The binder covers a mostly helical surface of a CARD domain-containing protein from Hyloidea frogs. Acidic side chains and exposed hydrocarbon share one side of this surface, while histidine, proline and arginine mark the other. The starting design, a 75-residue minibinder, lays two helices across it.

Target: MLSSLYLSVSGCASQEPAKREDQGAAAGDEKHFVDKHRTDLIQRVTLVAPILDDLLQMRLLPCEAYDTVRSINTNQEKMRALYDHVKSWGNKDKDKFLQSLRRHNSPLIRDLEEAKA

Starting design: NEYRRLYREVQRQYERISDVISFTFYRLFRQAQRNPGNPIIRYRLRRVRRLQRITDDFFQSILERIQRMIRAEEQ

Computed backbone of the complex, before any changes:
Amino acid sequence: MLSSLYLSVSGCASQEPAKREDQGAAAGDEKHFVDKHRTDLIQRVTLVAPILDDLLQMRLLPCEAYDTVRSINTNQEKMRALYDHVKSWGNKDKDKFLQSLRRHNSPLIRDLEEAKA
Amino acid sequence: NEYRRLYREVQRQYERISDVISFTFYRLFRQAQRNPGNPIIRYRLRRVRRLQRITDDFFQSILERIQRMIRAEEQ
Repeated sequence: MLSSLYLSVSGCASQEPAKREDQGAAAGDEKHFVDKHRTDLIQRVTLVAPILDDLLQMRLLPCEAYDTVRSINTNQEKMRALYDHVKSWGNKDKDKFLQSLRRHNSPLIRDLEEAKA
Repeated sequence: NEYRRLYREVQRQYERISDVISFTFYRLFRQAQRNPGNPIIRYRLRRVRRLQRITDDFFQSILERIQRMIRAEEQ
């Protein structure tokens, strides 16, 4: 079980190929939700540690990055450091980040979705 | 108002408990990397992630209820 989760190291195995997703449908030609709401998420997310745990287990965040982000003293700075990694992710990986955000910070995500709907 | 203060207090407790569980998870995760295939470490990892999920479900349900009370009072 864990050996199947054992990455060939850090997350290099989750390297995305040179895949470019078209900007999407006419209604969704904007940035991904997590990019669009970056400022709000950095300011308002309070439960960062469970998100980091999810991302580590999903192989989206290598252990070194996890340690660095977790050692930061404030939630806002943790989120900024996390976004240094998220900003280069493809949309499928950003969807997984959003799933983790929704699970651990549900009232905030609902509020942001309702304000833009 | 009283509900907003309650929300902050519950959120603070949630953060404290969640941080302890997360630290335990990461310590076990590192042990599993050093000892791949150890069934005791894998069992402990499953337990701590289950505890994390139970904790999240418990606190999120309470925070959702308090948030509804805040909205109702301010409407």

The structures are computed rather than measured, as is every verdict on whether a change helps binding, hurts it or leaves it alone. Each variant is built from the best design so far and compared with it, and all replacements are in the binder.

## Variant 1: positions 22 and 52

S22->I + Q52->R replaces a polar residue on each helix. Both hydrogen-bond to target D53; the serine also bonds to target R70 and lies against A49, and the glutamine rests on target P50.

Predicted binding is far weaker, and no reliable pose emerges. Isoleucine cannot make the serine's bonds, and either larger side chain may crowd the interface.

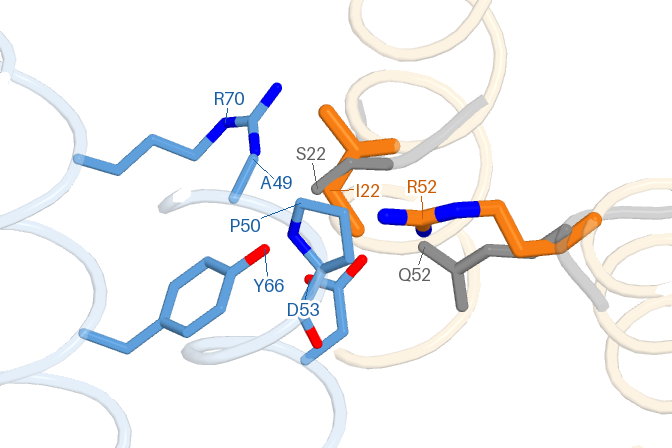
S22->I + Q52->R laid onto the earlier pose near target A49, P50, D53 and R70, with old side chains gray, new ones orange and target residues blue. Each close-up shows one of several predicted models, with close polar atoms joined by dashes; a bond that most other predictions lack is treated as absent in the text.

## Variant 2: positions 15 and 42

In E15->S + R42->H, the glutamate hydrogen-bonds to target T46 and leans on T46 and L47, whereas the arginine has no lasting contact.

Predicted binding is essentially unchanged, so the starting design stays. S15 only grazes those target residues, H42 makes no steady contact, and binder D19 loses its salt bridge to target R70. These contacts seem dispensable in this setting.

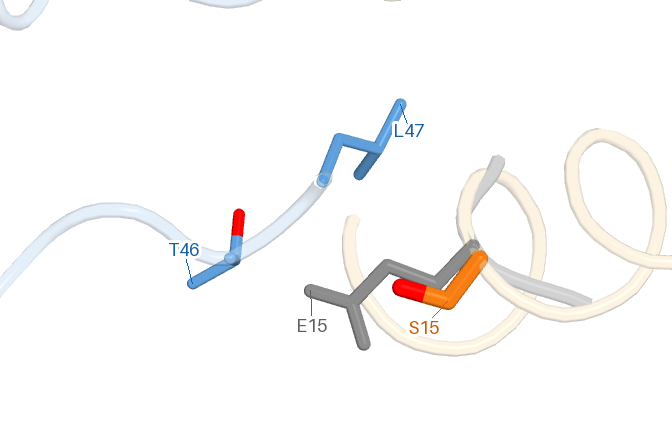
E15->S beside target T46 and L47.

## Variant 3: positions 23 and 25

F23->W + F25->I changes two rings on the first helix. F23 just brushes target R70, and F25 lies against target D53 and L56.

The pair is predicted to diminish binding. W23 settles against target R70, but binder S22 loses its hydrogen bond to that arginine, and I25 keeps D53 without reaching L56. Poorer coverage of the leucine may contribute.

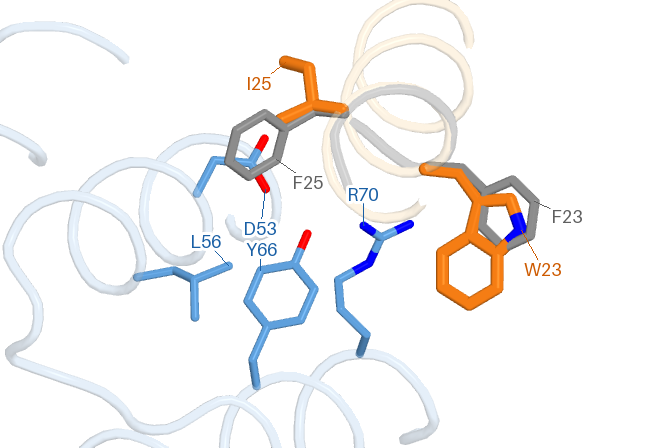
F23->W + F25->I with target D53, L56, Y66 and R70.

## Variant 4: positions 26 and 60

Y26->L + Q60->V removes two hydrogen-bonding side chains. The tyrosine covers target L56, Y66 and D67 and bonds to D67. The glutamine lies on target H104 and P107 and bonds to the backbone of H104 and S106.

Binding is predicted to weaken. L26 retains only target Y66, and V60 only target P107. Both are shorter and nonpolar, so lost reach and lost bonds are plausible causes.

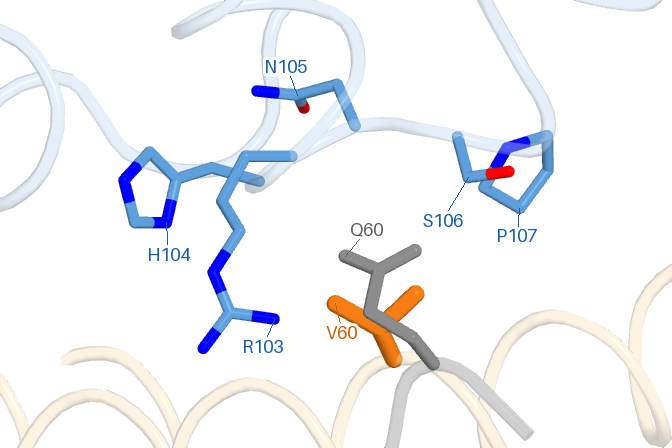
Q60->V beside the target stretch from R103 to P107.

## Variant 5: positions 25 and 29

F25->M + F29->L trades rings for aliphatic chains. Both phenylalanines touch target L56, and F25 also meets target D53.

Here predicted binding is weaker. L29 still reaches target L56, but M25 keeps only D53, the binder shifts, and its Y26 loses hold of target D67. The broad, rigid rings may help seat this helix.

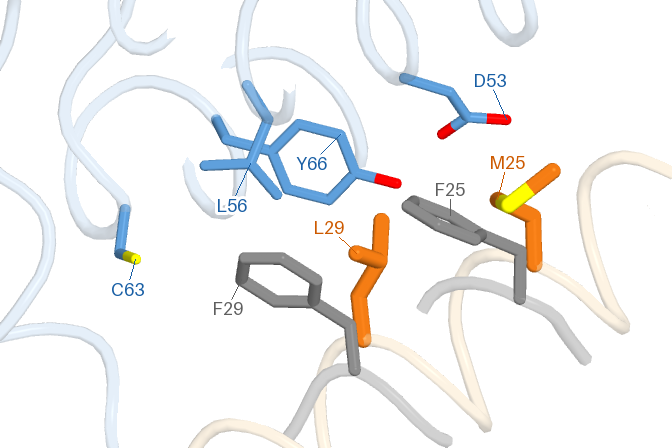
F25->M + F29->L near target D53, L56, C63 and Y66.

## Variant 6: positions 18 and 19

S18->D + D19->S moves an acid back by one position. S18 skims target L47 and P50, while D19 makes a salt bridge and a backbone hydrogen bond with target R70.

The swap is predicted to diminish binding. D18 takes over the bridge but sits near target D53, a likely source of repulsion, and S19 has no steady partner. The pose shifts, and binder Q11, E15 and D56 lose their hydrogen bonds despite new contacts elsewhere.

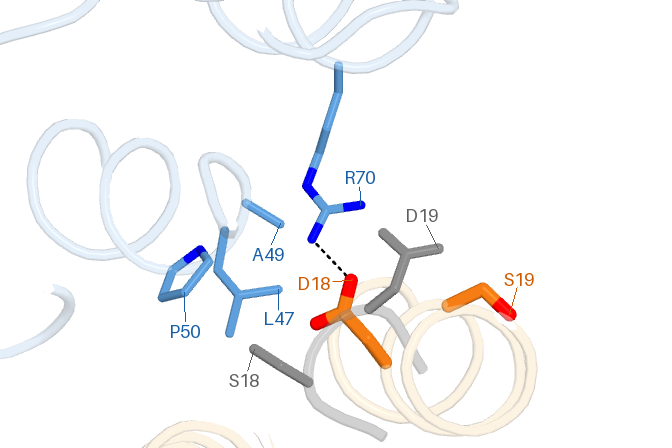
S18->D + D19->S with target L47, A49, P50 and R70.

## Variant 7: positions 23 and 29

F23->D + F29->Y turns the ring that brushes target R70 into an acid and adds a hydroxyl to the ring resting on target L56.

Predicted binding is much stronger, and this becomes the best design so far. D23 forms a salt bridge with target R70, although binder D19 and S22 give up hydrogen bonds to it. Y29 keeps target L56 and extends to C63. Charge pairing and wider coverage could both help, and their shares cannot be separated.

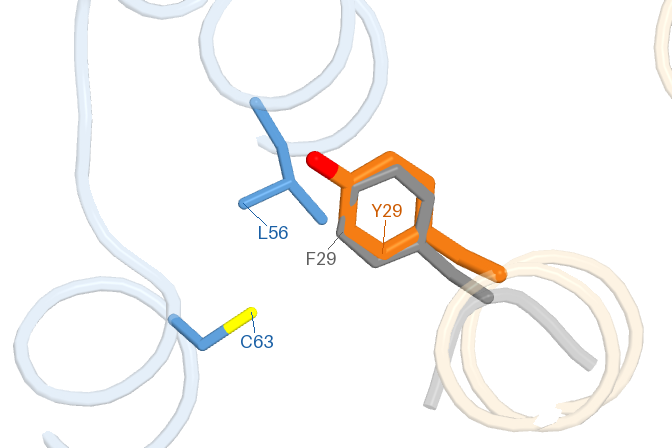
F29->Y beside target L56 and C63.

## Variant 8: positions 7 and 29

Y7->F + Y29->P alters a tyrosine in faint contact with target P107 and the one covering target L56 and C63.

Predicted binding falls sharply, with no dependable pose. Proline is the likelier cause, since it removes the ring and tends to break a helix, though it is not tested alone.

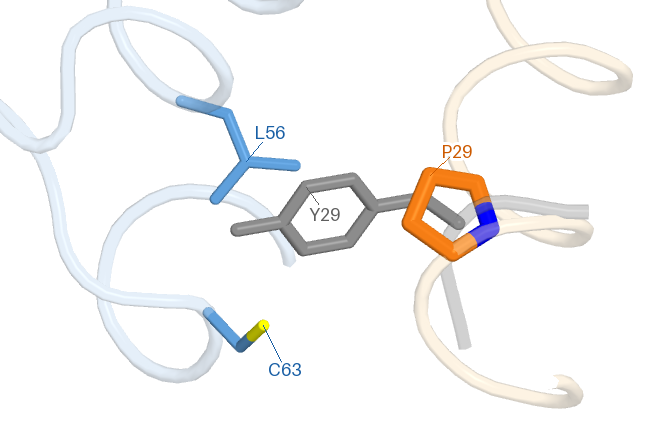
Y29->P laid onto the earlier pose near target L56 and C63.

## Variant 9: positions 30 and 49

R30->Y + R49->Y removes two positive charges. Binder R30 pairs with target D67; binder R49 lies along target D53 and D54, pairing with D54 and hydrogen-bonding to Q57.

The result is far weaker predicted binding. Y30 hardly meets target D67. Y49 contacts target L5, D53 and Q57 and bonds to D54, but neutral rings probably compensate poorly for salt bridges on this acidic surface. Binder Q11 and Y14 also lose hydrogen bonds.

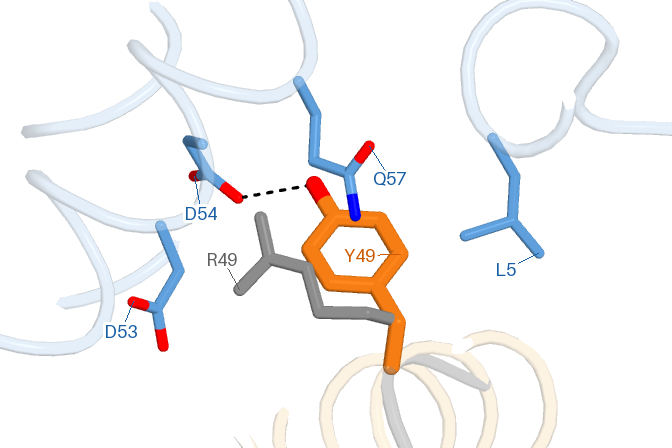
R49->Y near target L5, D53, D54 and Q57, with the old binder laid onto the new pose.

## Variant 10: positions 25 and 33

In F25->K + Q33->V, the phenylalanine rests on target D53 and the glutamine only just reaches target C63.

Predicted binding is much weaker, and the complex cannot be modelled with confidence. Although lysine might seem a natural partner for aspartate, the ring's shape may matter more here. Valine, which suits helices poorly, could add to the loss.

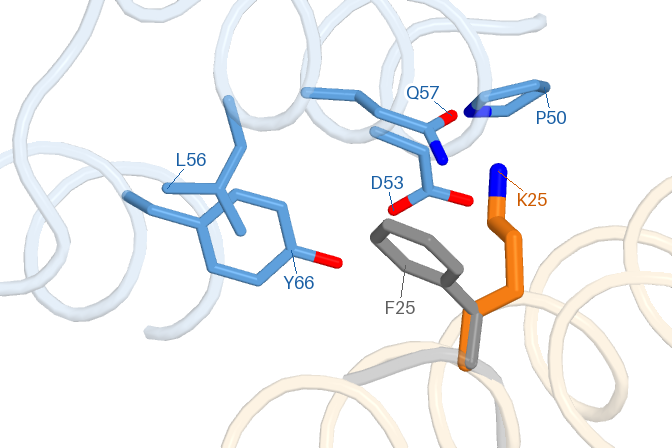
F25->K laid onto the earlier pose near target P50, D53, L56 and Q57.

## Variant 11: positions 15 and 22

E15->Q + S22->R changes the glutamate that now bonds to target T46 and N75, and the serine that touches target A49 and bonds to D53.

These replacements are predicted to diminish binding severely, leaving no trustworthy pose. Both variants that enlarge binder position 22 end this way, suggesting little room there, though each carries another change.

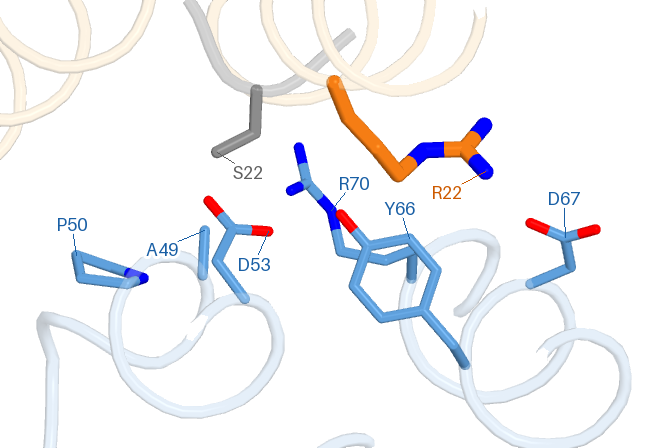
S22->R among target A49, P50, D53 and R70.

## Variant 12: positions 56 and 60

D56->R + Q60->N acts on the second helix. Binder D56 hydrogen-bonds to target H104. Q60 bonds to the backbone of target R103, H104 and S106 and lies against H104, S106 and P107.

Predicted binding holds about level, and the variant is not kept. R56 lies along target R103 and H104, where added packing may offset repulsion between the arginines. N60 barely reaches target R103, so the glutamine's network appears less necessary than it looks.

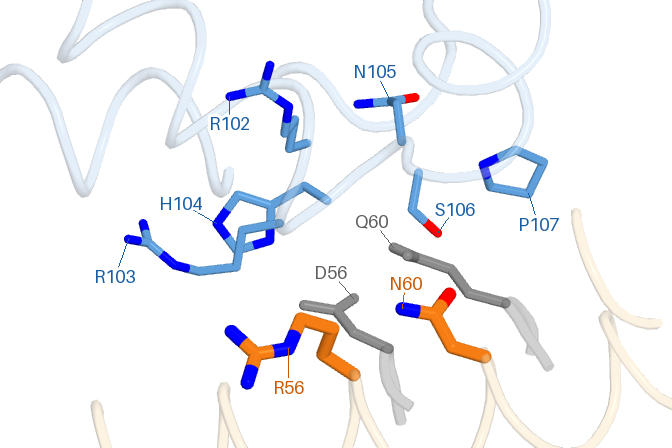
D56->R + Q60->N along the target stretch from R102 to P107.

## Variant 13: positions 15 and 26

E15->T + Y26->R replaces the glutamate bonded to target T46 and N75, and the tyrosine that spans target L56, Y66 and D67.

Predicted binding drops. T15 merely grazes target L47. R26 lies against target Y66 and the like-charged R70, without the tyrosine's bond to D67. Like leucine before it, arginine loses target L56 and D67, which may explain part of both declines.

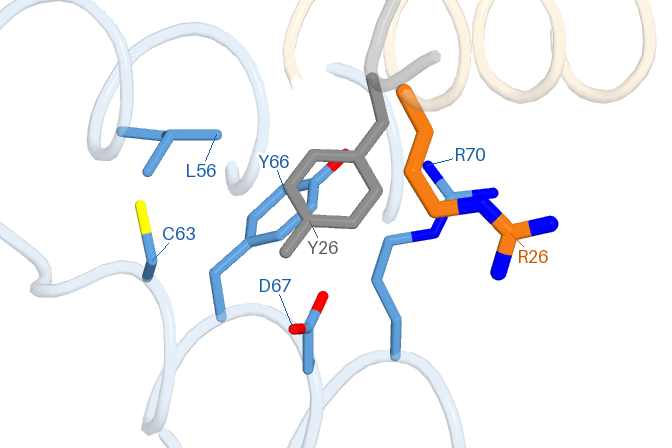
Y26->R with target L56, Y66, D67 and R70.

## Variant 14: positions 29 and 60

Y29->F + Q60->D takes the hydroxyl off the ring over target L56 and C63, and puts an acid in place of the amide bonded to the target backbone around H104.

The combination weakens predicted binding. F29 keeps both contacts, whereas D60 has no steady partner. A carboxylate cannot donate hydrogen bonds to backbone carbonyls, making position 60 the likelier cause, although the hydroxyl may also count.

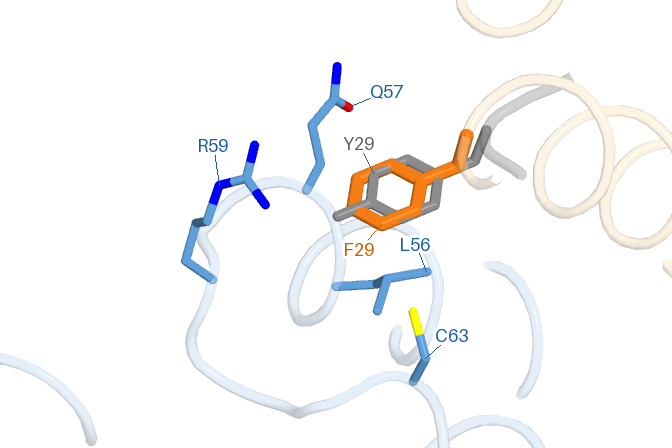
Y29->F near target L56, Q57, R59 and C63.

## Variant 15: positions 11 and 15

Q11->K + E15->S changes two residues that both touch and hydrogen-bond to target T46, with E15 also bonding to target N75.

Predicted binding is weaker. K11 touches the threonine without bonding, and S15 loses steady contact. Serine was tolerated in the starting design with Q11 present, so the cost may come from lysine or from losing both bonds to T46 together.

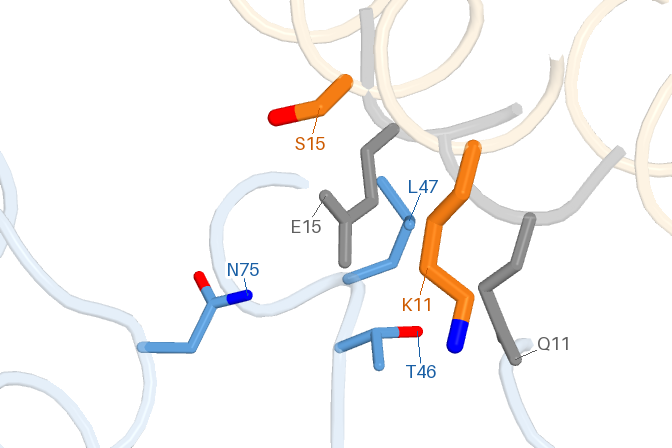
Q11->K + E15->S beside target T46, L47 and N75.

## Variant 16: positions 14 and 52

Y14->L + Q52->L replaces two residues that combine packing with a hydrogen bond. Y14 lies on target L47 and bonds to the H104 backbone; Q52 lies on target P50 and bonds to D53.

A large loss of binding is predicted. The leucines keep target L47 and P50 but make neither bond, which suggests that hydrocarbon contact alone is not enough at one or both sites.

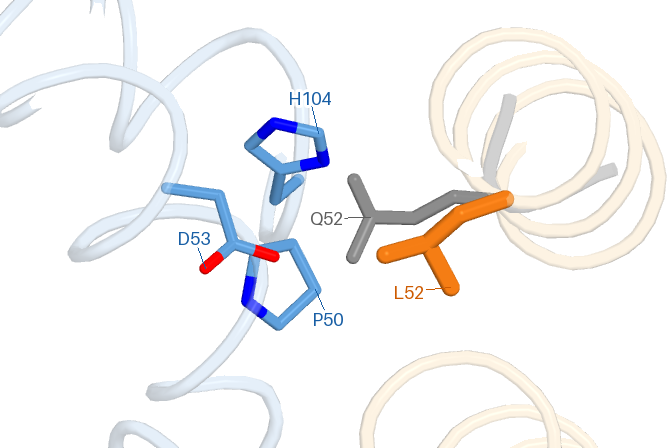
Q52->L with target P50, D53 and H104.

## Variant 17: positions 60 and 73

Q60->N + E73->A shortens the amide that engages the target from R103 to P107 and trims a glutamate with no lasting target contact.

The pair is predicted to boost binding and becomes the best design so far. N60 keeps only a bond to the backbone of target R103, and A73 has no steady contact. Binder R30 loses its bridge to target D67, and Q52 its bond to target D53. The contacts do not explain the gain, and since asparagine came out level alongside D56->R, neither replacement can take sole credit.

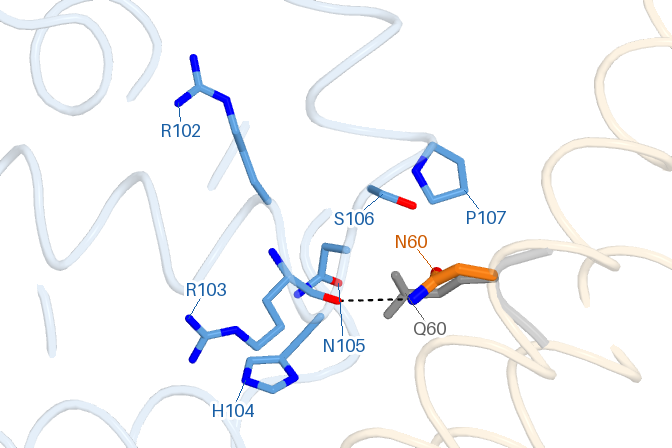
Q60->N beside the target stretch from R102 to P107.

## Variant 18: positions 49 and 64

R49->L + E64->L removes two charges. Binder R49 pairs with target D53 and D54 and bonds to Q57. E64 pairs with target R110, bonds to S106 and rests on P107.

Predicted binding declines. L49 touches only target Q57, while L64 lies against target S106, P107 and R110. That packing apparently fails to repay the lost salt bridges, and binder Y26 also loses its bond to target D67.

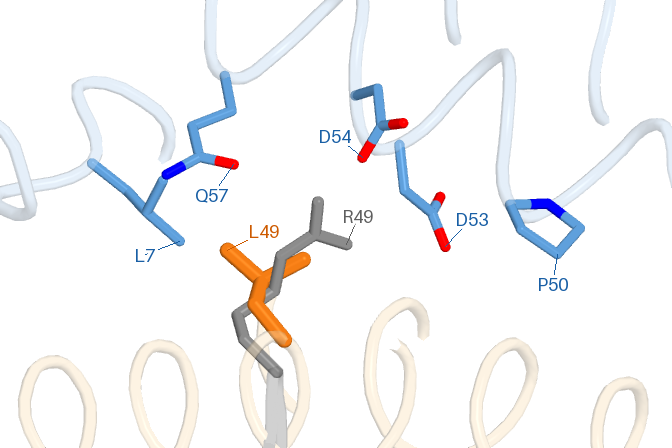
R49->L near target P50, D53, D54 and Q57.

## What the target wants

The best design overall is variant 17, carrying F23->D + F29->Y + Q60->N + E73->A. Its interface is modelled with confidence, and its predicted binding is much stronger than the starting design's.

Final design: NEYRRLYREVQRQYERISDVISDTFYRLYRQAQRNPGNPIIRYRLRRVRRLQRITDDFFNSILERIQRMIRAAEQ

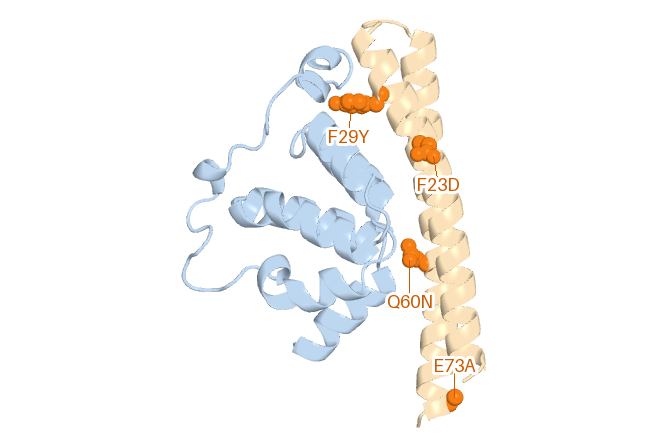
The final complex, with the target pale blue, the binder pale orange and side chains that differ from the start as orange spheres.

Because replacements came in pairs, preferences at single positions are inferences. On the binder's first helix, the predictions favor aromatic rings: Y14 on target L47, F25 on target D53 and Q57, Y26 across target L56, Y66 and D67, and Y29 on target L56, G11 and C12. They also favor a small polar residue at 22 facing target D53, an acid at 23 for target R70, and a hydrogen bond to target T46, supplied by Q11.

On the second helix, they favor arginine at 49 for target D53 and D54, glutamine at 52 over target P50, and glutamate at 64 for target R110. Position 60 does best with a neutral amide facing the target backbone near R103.

The predictions argue against bulk at binder position 22, an acid at 18 or 60, proline at 29, nonaromatic side chains in place of the interface rings, and trading the salt bridges of R49 and E64 for packing alone.